Target: an ASCH domain-containing protein from the Terrabacteria group.

Target sequence: MSGVYERWRFGTDNDKLVKLVLNGDKRATTSLYDEYVTNNEKVPKVGDRSIILFDDGRDACLIENVEVIVTEFKNITEDLAFIEGEGDKSLAYYRDEHIRIFKSIDTNFCDESKVVFEVFKVVEKYDF

Starting nanobody (VHH), numbered sequentially rather than by an antibody scheme: QVQLVESGGGLVQAGGSLRLSCAASGSTSGSNAMGWYRQAPGKQRELVATIFTSGITVYADSVKGRFTISRDNAKNTVYLQMNSLKPEDTAVYYCRHLTNVNEEISDYWGQGTQVTVSS

Here is the predicted structure of the unmutated complex.
Amino acid sequence: MSGVYERWRFGTDNDKLVKLVLNGDKRATTSLYDEYVTNNEKVPKVGDRSIILFDDGRDACLIENVEVIVTEFKNITEDLAFIEGEGDKSLAYYRDEHIRIFKSIDTNFCDESKVVFEVFKVVEKYDF
Amino acid sequence: QVQLVESGGGLVQAGGSLRLSCAASGSTSGSNAMGWYRQAPGKQRELVATIFTSGITVYADSVKGRFTISRDNAKNTVYLQMNSLKPEDTAVYYCRHLTNVNEEISDYWGQGTQVTVSS
């Protein structure tokens, strides 16, 4: 049986980030490790496929994970921030934006908090 | 527990080419990425190029089109082919190795190799 791909949106500025994925600038995404543990969900792995949605619910693209890195937030370096591909692609922008977002989810978020960094490729862009 | 040894640096005239190599030894299972950073005197270390185990590559804008990163997984070696070299490419080039073993990340760095580009 073919699986049903997980379907999801980015948390903030979704359609802006979807456009960055579609144009090849955003090639990774970061999430809190503890959300998987707390929700009893499997940590993403290489080969996982999912569908990213527009805000209005239309399918934007199918992605496939090609690398998965579980690390402490402080260990994200300039090259990882660059492929995450948001803003000016700088580490400073990456850190400022993710600190703001992750502290809104977990008030105890800090540099030693574990994150899941998923590098992906676009397998298919849907007609939109 | 990963040791990284860079080679291939040296003095070259502008417009010339060099090929850097970085051999990794020790506990290299679980490798996620290898790459190169550089640091010129008085400047911050900056990304040059990264290659992920998947084959995905990242290049700094300043080197895109001139530098090519490649990896020989059997030898645990990453290469940086540097063409059309400019004086502003002068720096110490550091090899970097990112591993993920048992959900623990380790970030290893080489001692660096000097690249000097004369005009």

All structures and effects on binding described here were computed, not measured, and each outcome reflects how a structure prediction model rated the interface.

## Mutant 1: S54G+I56F

With S54G+I56F in CDR2, the modelled interface deteriorated relative to the starting design, which remained the current lead. Binder S54 had rested against target V66 and made a backbone hydrogen bond with E67, while binder I56 grazed target R27, V66 and V119. The mutant could not be placed reliably. A more flexible backbone at 54 or a bulky ring at 56 may have been responsible.

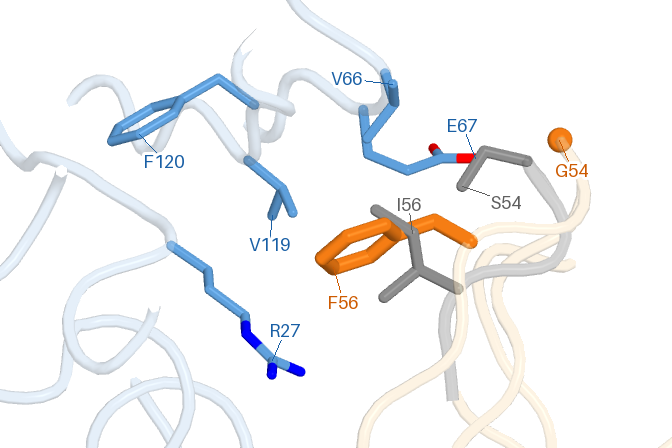
S54G+I56F with target R27, V66, E67 and V119; close-ups show old side chains in gray, new ones in orange and target residues in blue. In every panel, a dashed line is a polar contact in that particular model; some don't hold up in repeat predictions, and the text doesn't count them.

## Mutant 2: N100L

N100L in CDR3 was inferior by the score and was not kept. The asparagine had lightly brushed target V68, I69 and V70. Leucine might seem suited to such hydrophobic neighbours, but the model found no convincing binding position for this mutant, and the contacts did not explain why.

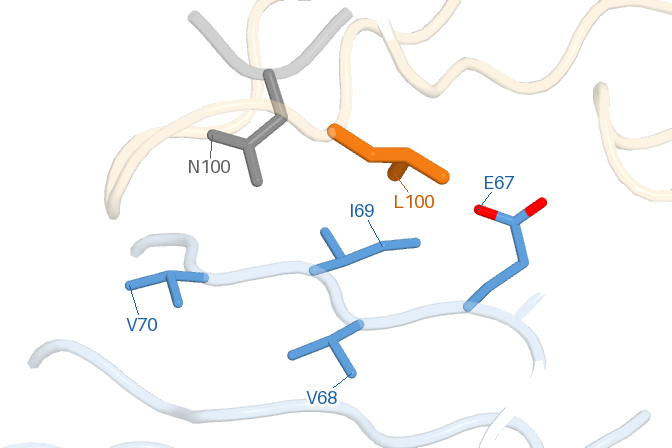
N100L laid onto the current lead's pose, beside target V68, I69 and V70.

## Mutant 3: T50R

T50R made the nanobody less likely to bind, by the model, and was dropped. The CDR2 threonine had lain against target D79 and hydrogen-bonded to it. Arginine could in principle pair with that acidic helix residue, yet the placement became uncertain, suggesting that the long side chain lacked room.

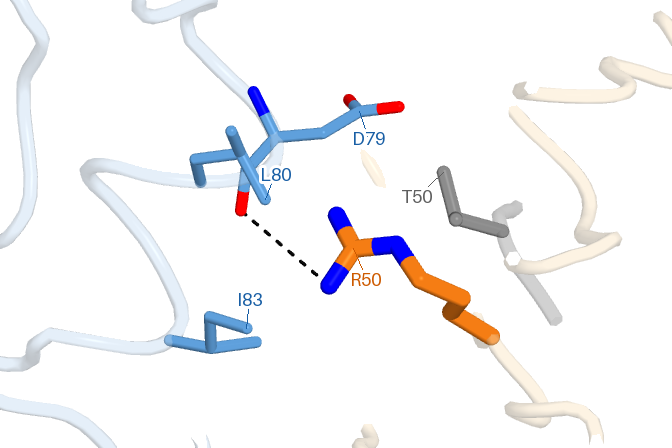
T50R with target D79, L80 and I83.

## Mutant 4: Y59R+L98F

The modelled interface deteriorated with Y59R+L98F, and neither edit was retained. Y59 in CDR2 had only skimmed target F82, and L98 in CDR3 had no consistent partner. The mutant gave no dependable arrangement, and such sparse contacts did not show whether the added charge or the larger ring was the cause.

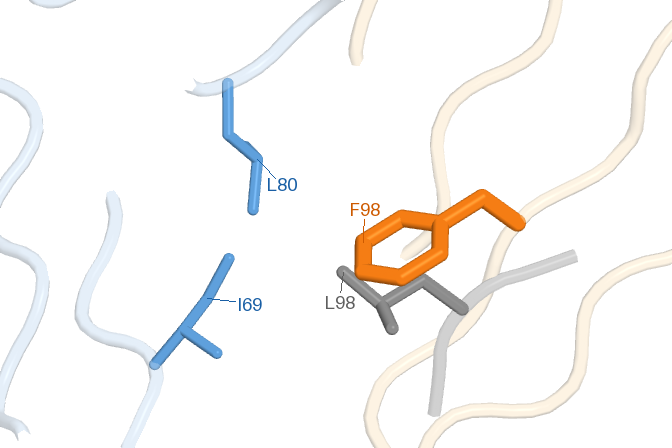
The L98F edit with target I69 and L80.

## Mutant 5: F52N

By the score, F52N was inferior to the current lead. The CDR2 phenylalanine had spanned target E67, on a strand, and L80 and I83, on a helix. Small, polar asparagine offers little surface to these hydrophobic helix residues, which probably explained why the model no longer settled on a binding position.

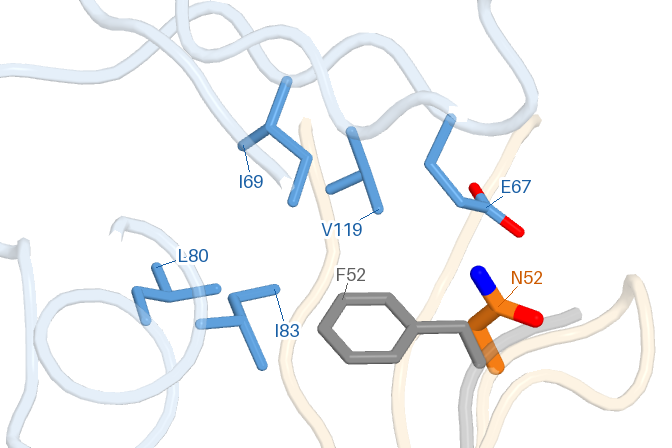
F52N overlaid on the current lead's pose, with target E67, L80, I83 and V119.

## Mutant 6: T53A+I56V

The CDR2 mutant T53A+I56V was less likely to bind, by the model, and was set aside. Binder T53 had made a backbone hydrogen bond with target E67, and binder I56 had sat loosely by target R27, V66 and V119. The new placement was unreliable. Alanine can make the same backbone bond, so any harm from it may have involved loop shape, but the edits were not separated.

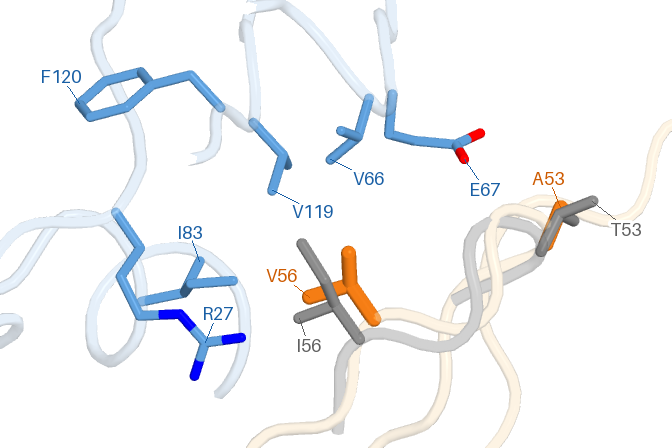
T53A+I56V with target R27, V66, E67 and V119.

## Mutant 7: L98Y

L98Y caused the modelled interface to deteriorate, so leucine stayed. This CDR3 residue had no persistent contact with the target, yet tyrosine left the complex poorly defined. Together with the mutant containing L98F, this suggested limited room for an aromatic ring.

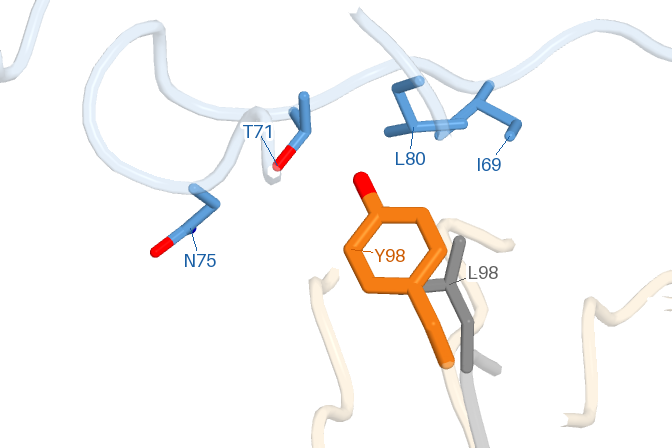
L98Y laid onto the current lead's pose, near target I69, T71, N75 and L80.

## Mutant 8: T50K+E103M

T50K+E103M scored as inferior and was not carried forward. T50 in CDR2 had hydrogen-bonded to target D79, and E103 in CDR3 to target Y33. No trustworthy contacts could be read from the mutant. Lysine may have crowded the helix, as proposed for arginine, while methionine gave up a carboxylate able to accept hydrogen bonds. Either could have mattered.

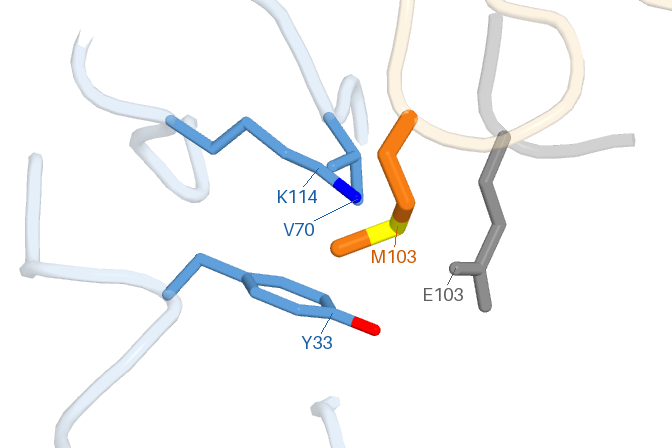
The E103M edit overlaid on the current lead's pose, with target Y33, V70 and K114.

## Mutant 9: I56L

By the model, I56L was less likely to bind than the current lead. The CDR2 isoleucine had made only glancing contact with target R27, V66 and V119, but its isomer left the nanobody without a clear placement. Since size and hydrophobicity hardly changed, the position of the side-chain branch probably mattered.

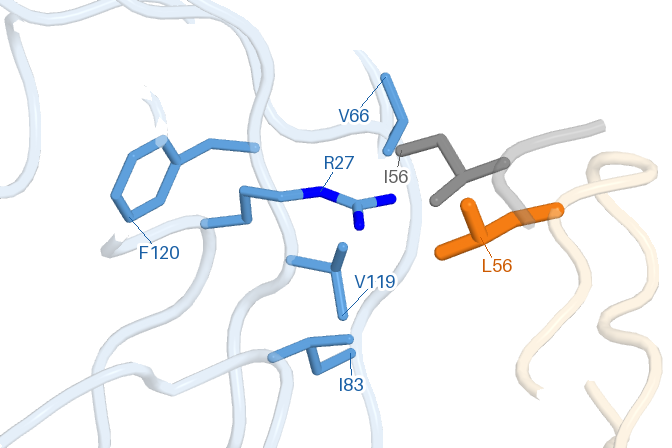
I56L with target R27, V66, I83 and V119.

## Mutant 10: D107R

D107R left the modelled interface about level with the current lead and was not adopted. The CDR3 aspartate had just reached target T77, whereas arginine lay against it. Framework Y37 also gained contact with target E78, but binder R96 lost its hydrogen bond and packing with T77. The gains and losses appeared to cancel.

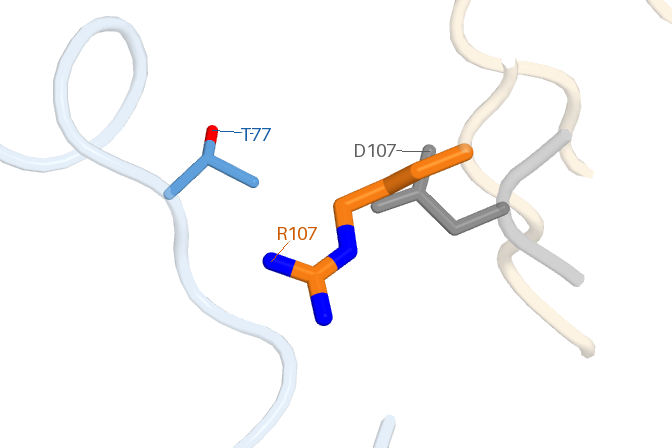
D107R beside target T77.

## Mutant 11: R96Y

R96Y was inferior by the score, and arginine was retained. From the base of CDR3, R96 had formed a salt bridge with target D79 and had both touched and hydrogen-bonded to T77. The mutant could not be positioned with confidence, plausibly because neutral tyrosine cannot complement this acidic part of the target.

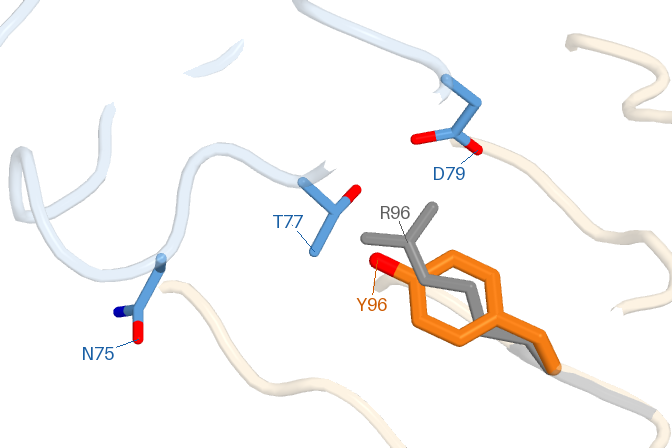
R96Y laid onto the current lead's pose, with target N75, T77 and D79.

## Mutant 12: I56V+N100L

With I56V+N100L the modelled interface deteriorated, leaving the starting design as the current lead. I56 in CDR2 had been in marginal contact with target R27, V66 and V119, as had N100 in CDR3 with target V68 to V70. The mutant's placement was uncertain. N100L alone had also been inferior, so the result said little about valine.

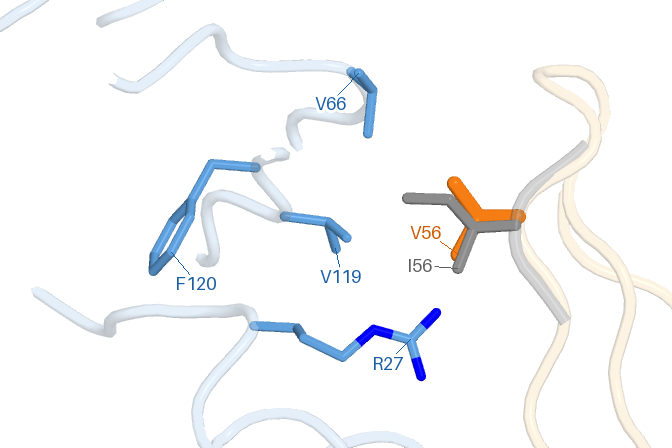
The I56V edit overlaid on the current lead's pose, with target R27, V66, V119 and F120.

## Mutant 13: I56V+V58G

I56V+V58G improved the modelled interface greatly, and this CDR2 mutant became the current lead. Where isoleucine had only grazed the surface, V56 nestled against target R27, I83 and V119. Binder V58 had pressed on target F82, while glycine merely brushed F82 and I83.

Elsewhere, binder Y37, L47 and T50 gained packing with target E78, F82 and I83, respectively. Binder N32 and I105 lost theirs with target I69, and binder R96 lost its hydrogen bond to target T77. Trimming the side chains may have let the target helix sit closer. The earlier mutants containing I56V had been inferior, which pointed to V58G or the combination, but neither edit was tested alone.

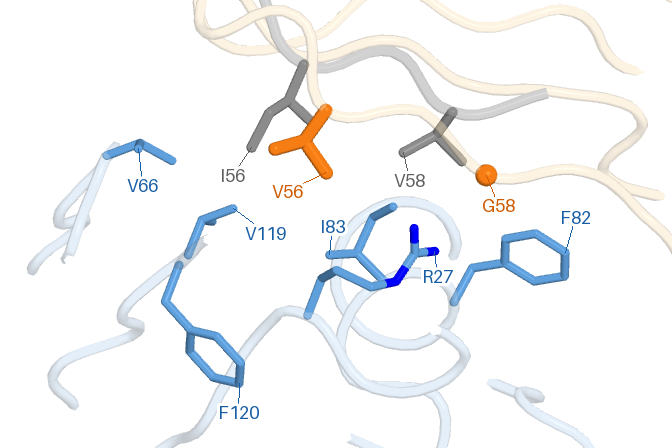
I56V+V58G with target R27, F82, I83 and V119.

## Mutant 14: R96L+I105Y

The CDR3 mutant R96L+I105Y was far less likely to bind, by the model, and was discarded. In the current lead, R96 touched target T77 and formed salt bridges with E78 and D79, while binder I105 lay against target T71 and N75. No reliable arrangement remained. Loss of the positive charge would fit the R96Y result, although bulk at 105 could also have contributed.

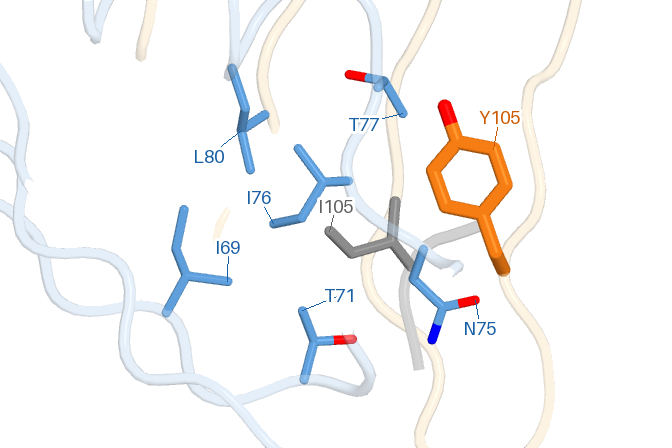
The I105Y edit laid onto the current lead's pose, with target I69, T71, N75 and T77.

## Mutant 15: S54M+I105M

S54M+I105M was far inferior by the score, so the current lead stood. In CDR2, M54 still touched target V66 but lost serine's packing and its backbone and side-chain hydrogen bonds with E67. In CDR3, M105 preserved contact with target T71 and N75. Binder R96 also lost its salt bridge to target E78, and binder L98 its contact with target D79. Removing the small hydroxyl partner of E67 seemed the likelier cause, though it was not isolated.

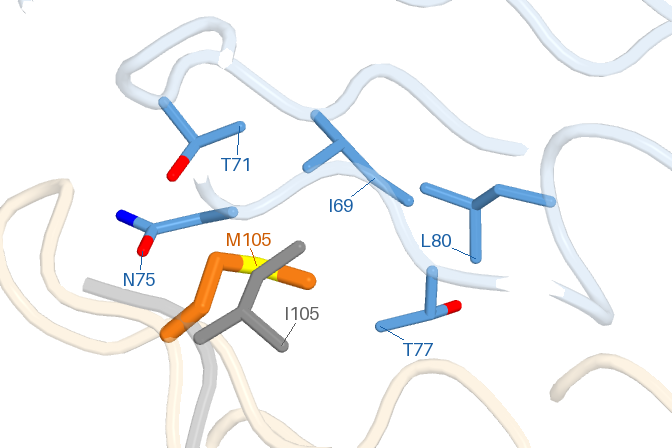
The I105M edit with target I69, T71, N75 and T77.

## Mutant 16: D107G

The modelled interface improved with D107G, which joined I56V+V58G in the current lead. Neither residue at this CDR3 position made lasting contact with the target. Binder R96 gained packing with target D79, while binder T50 lost its hydrogen bond to D79 and its packing with D79 and I83. Framework D61 also came near the like charge of target D25. These mixed changes did not explain the gain, which may have come indirectly from greater loop freedom.

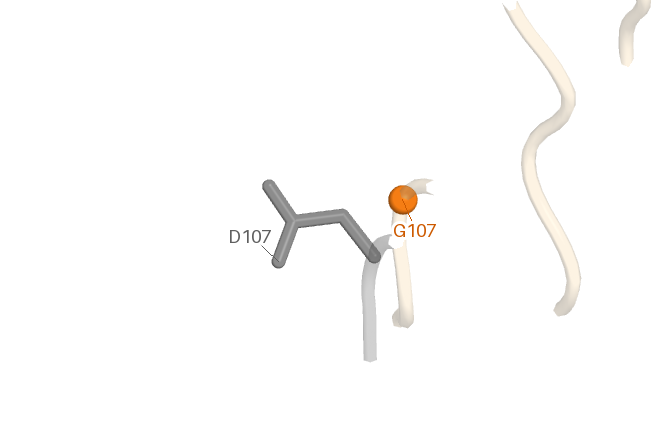
D107G, with no target residue near enough to be drawn.

## Mutant 17: T50A+Y59M

T50A+Y59M in CDR2 made the modelled interface deteriorate sharply and was not kept. A50 rested on target F82, which threonine had only skimmed, and M59 preserved tyrosine's backbone hydrogen bond with target K89. However, the nanobody shifted. Framework Y37 lost its hydrogen bond and packing with target D79, and binder V56 lost contact with target I83. New contacts from binder N32 and A60 to target E67 and F82, respectively, apparently did not compensate. Either edit could have caused the shift.

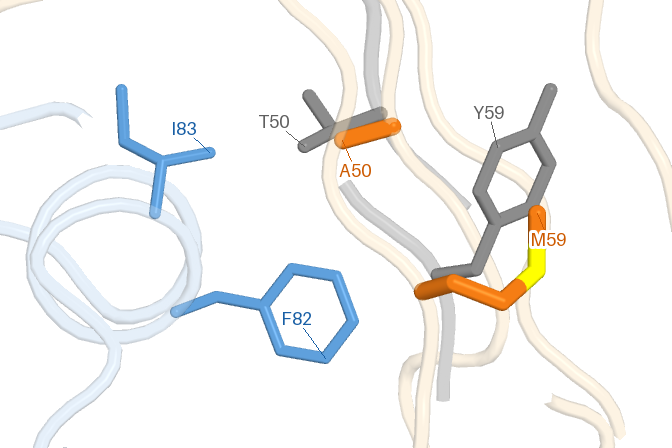
T50A+Y59M with target F82 and I83.

## Mutant 18: N32I+N100L

N32I+N100L was more likely to bind, by the model, and became the current lead. In CDR1, isoleucine exchanged a hydrogen bond to target E67 for light contact with E67, I69 and L80. In CDR3, L100 settled against target I69, which asparagine had scarcely reached. Binder R96 and I105 lost packing with target D79 and T71, respectively.

Better hydrophobic cover of I69 may have outweighed those losses. Since N100L had been inferior in the starting design, any benefit from it seemed to depend on I32 or on the edits already carried forward.

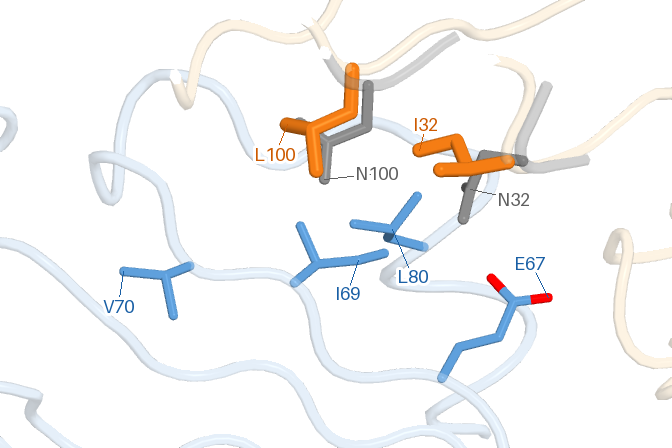
N32I+N100L with target E67, I69, V70 and L80.

## The resulting design

The best design overall carried N32I+I56V+V58G+N100L+D107G. It was far superior to the start by the score, and its interface was predicted with confidence.

Its sequence: QVQLVESGGGLVQAGGSLRLSCAASGSTSGSIAMGWYRQAPGKQRELVATIFTSGVTGYADSVKGRFTISRDNAKNTVYLQMNSLKPEDTAVYYCRHLTLVNEEISGYWGQGTQVTVSS

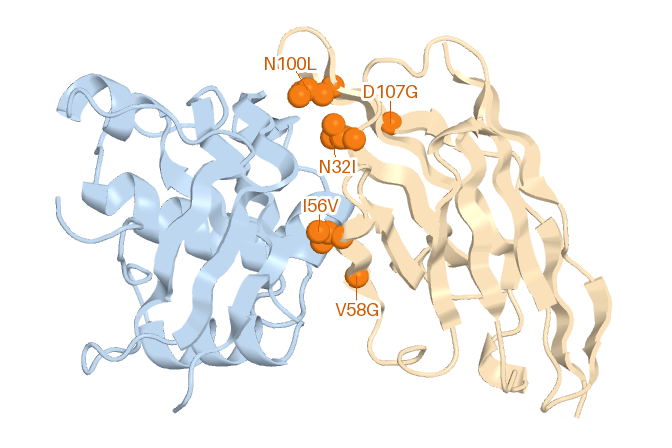
The whole final complex, with the target in pale blue, the binder in pale orange and side chains that differ from the start as orange spheres.

## What the predictions favored

The predictions favored polar partners for the target's acidic residues. Target D79 took a salt bridge from binder R96 and a hydrogen bond from Y37, with L47 and L98 packed alongside. Target E67 took backbone hydrogen bonds at binder T53 and S54, plus a bond from the serine hydroxyl. Further salt bridges joined binder D61, K64 and E103 to target K89, D25 and K114, respectively, although D61 and K64 also lay near like charges.

The hydrophobic surface called for a close fit: aromatic binder F52 across target L80, I83 and V119, and compact binder V56, paired with G58, against target R27, I83 and V119. In that setting, and together with binder I32, leucine at 100 suited target I69. Glycine was favored at binder 107 without touching the target.

On the binder, the model disfavored arginine at 50, asparagine at 52, leucine at 56 and tyrosine at 96 or 98. Paired edits also cautioned, less directly, against replacing S54 or putting lysine or alanine at 50. Overall, the predictions favored keeping the partners of target D79 and E67 and covering the hydrophobic surface between them without crowding the helix.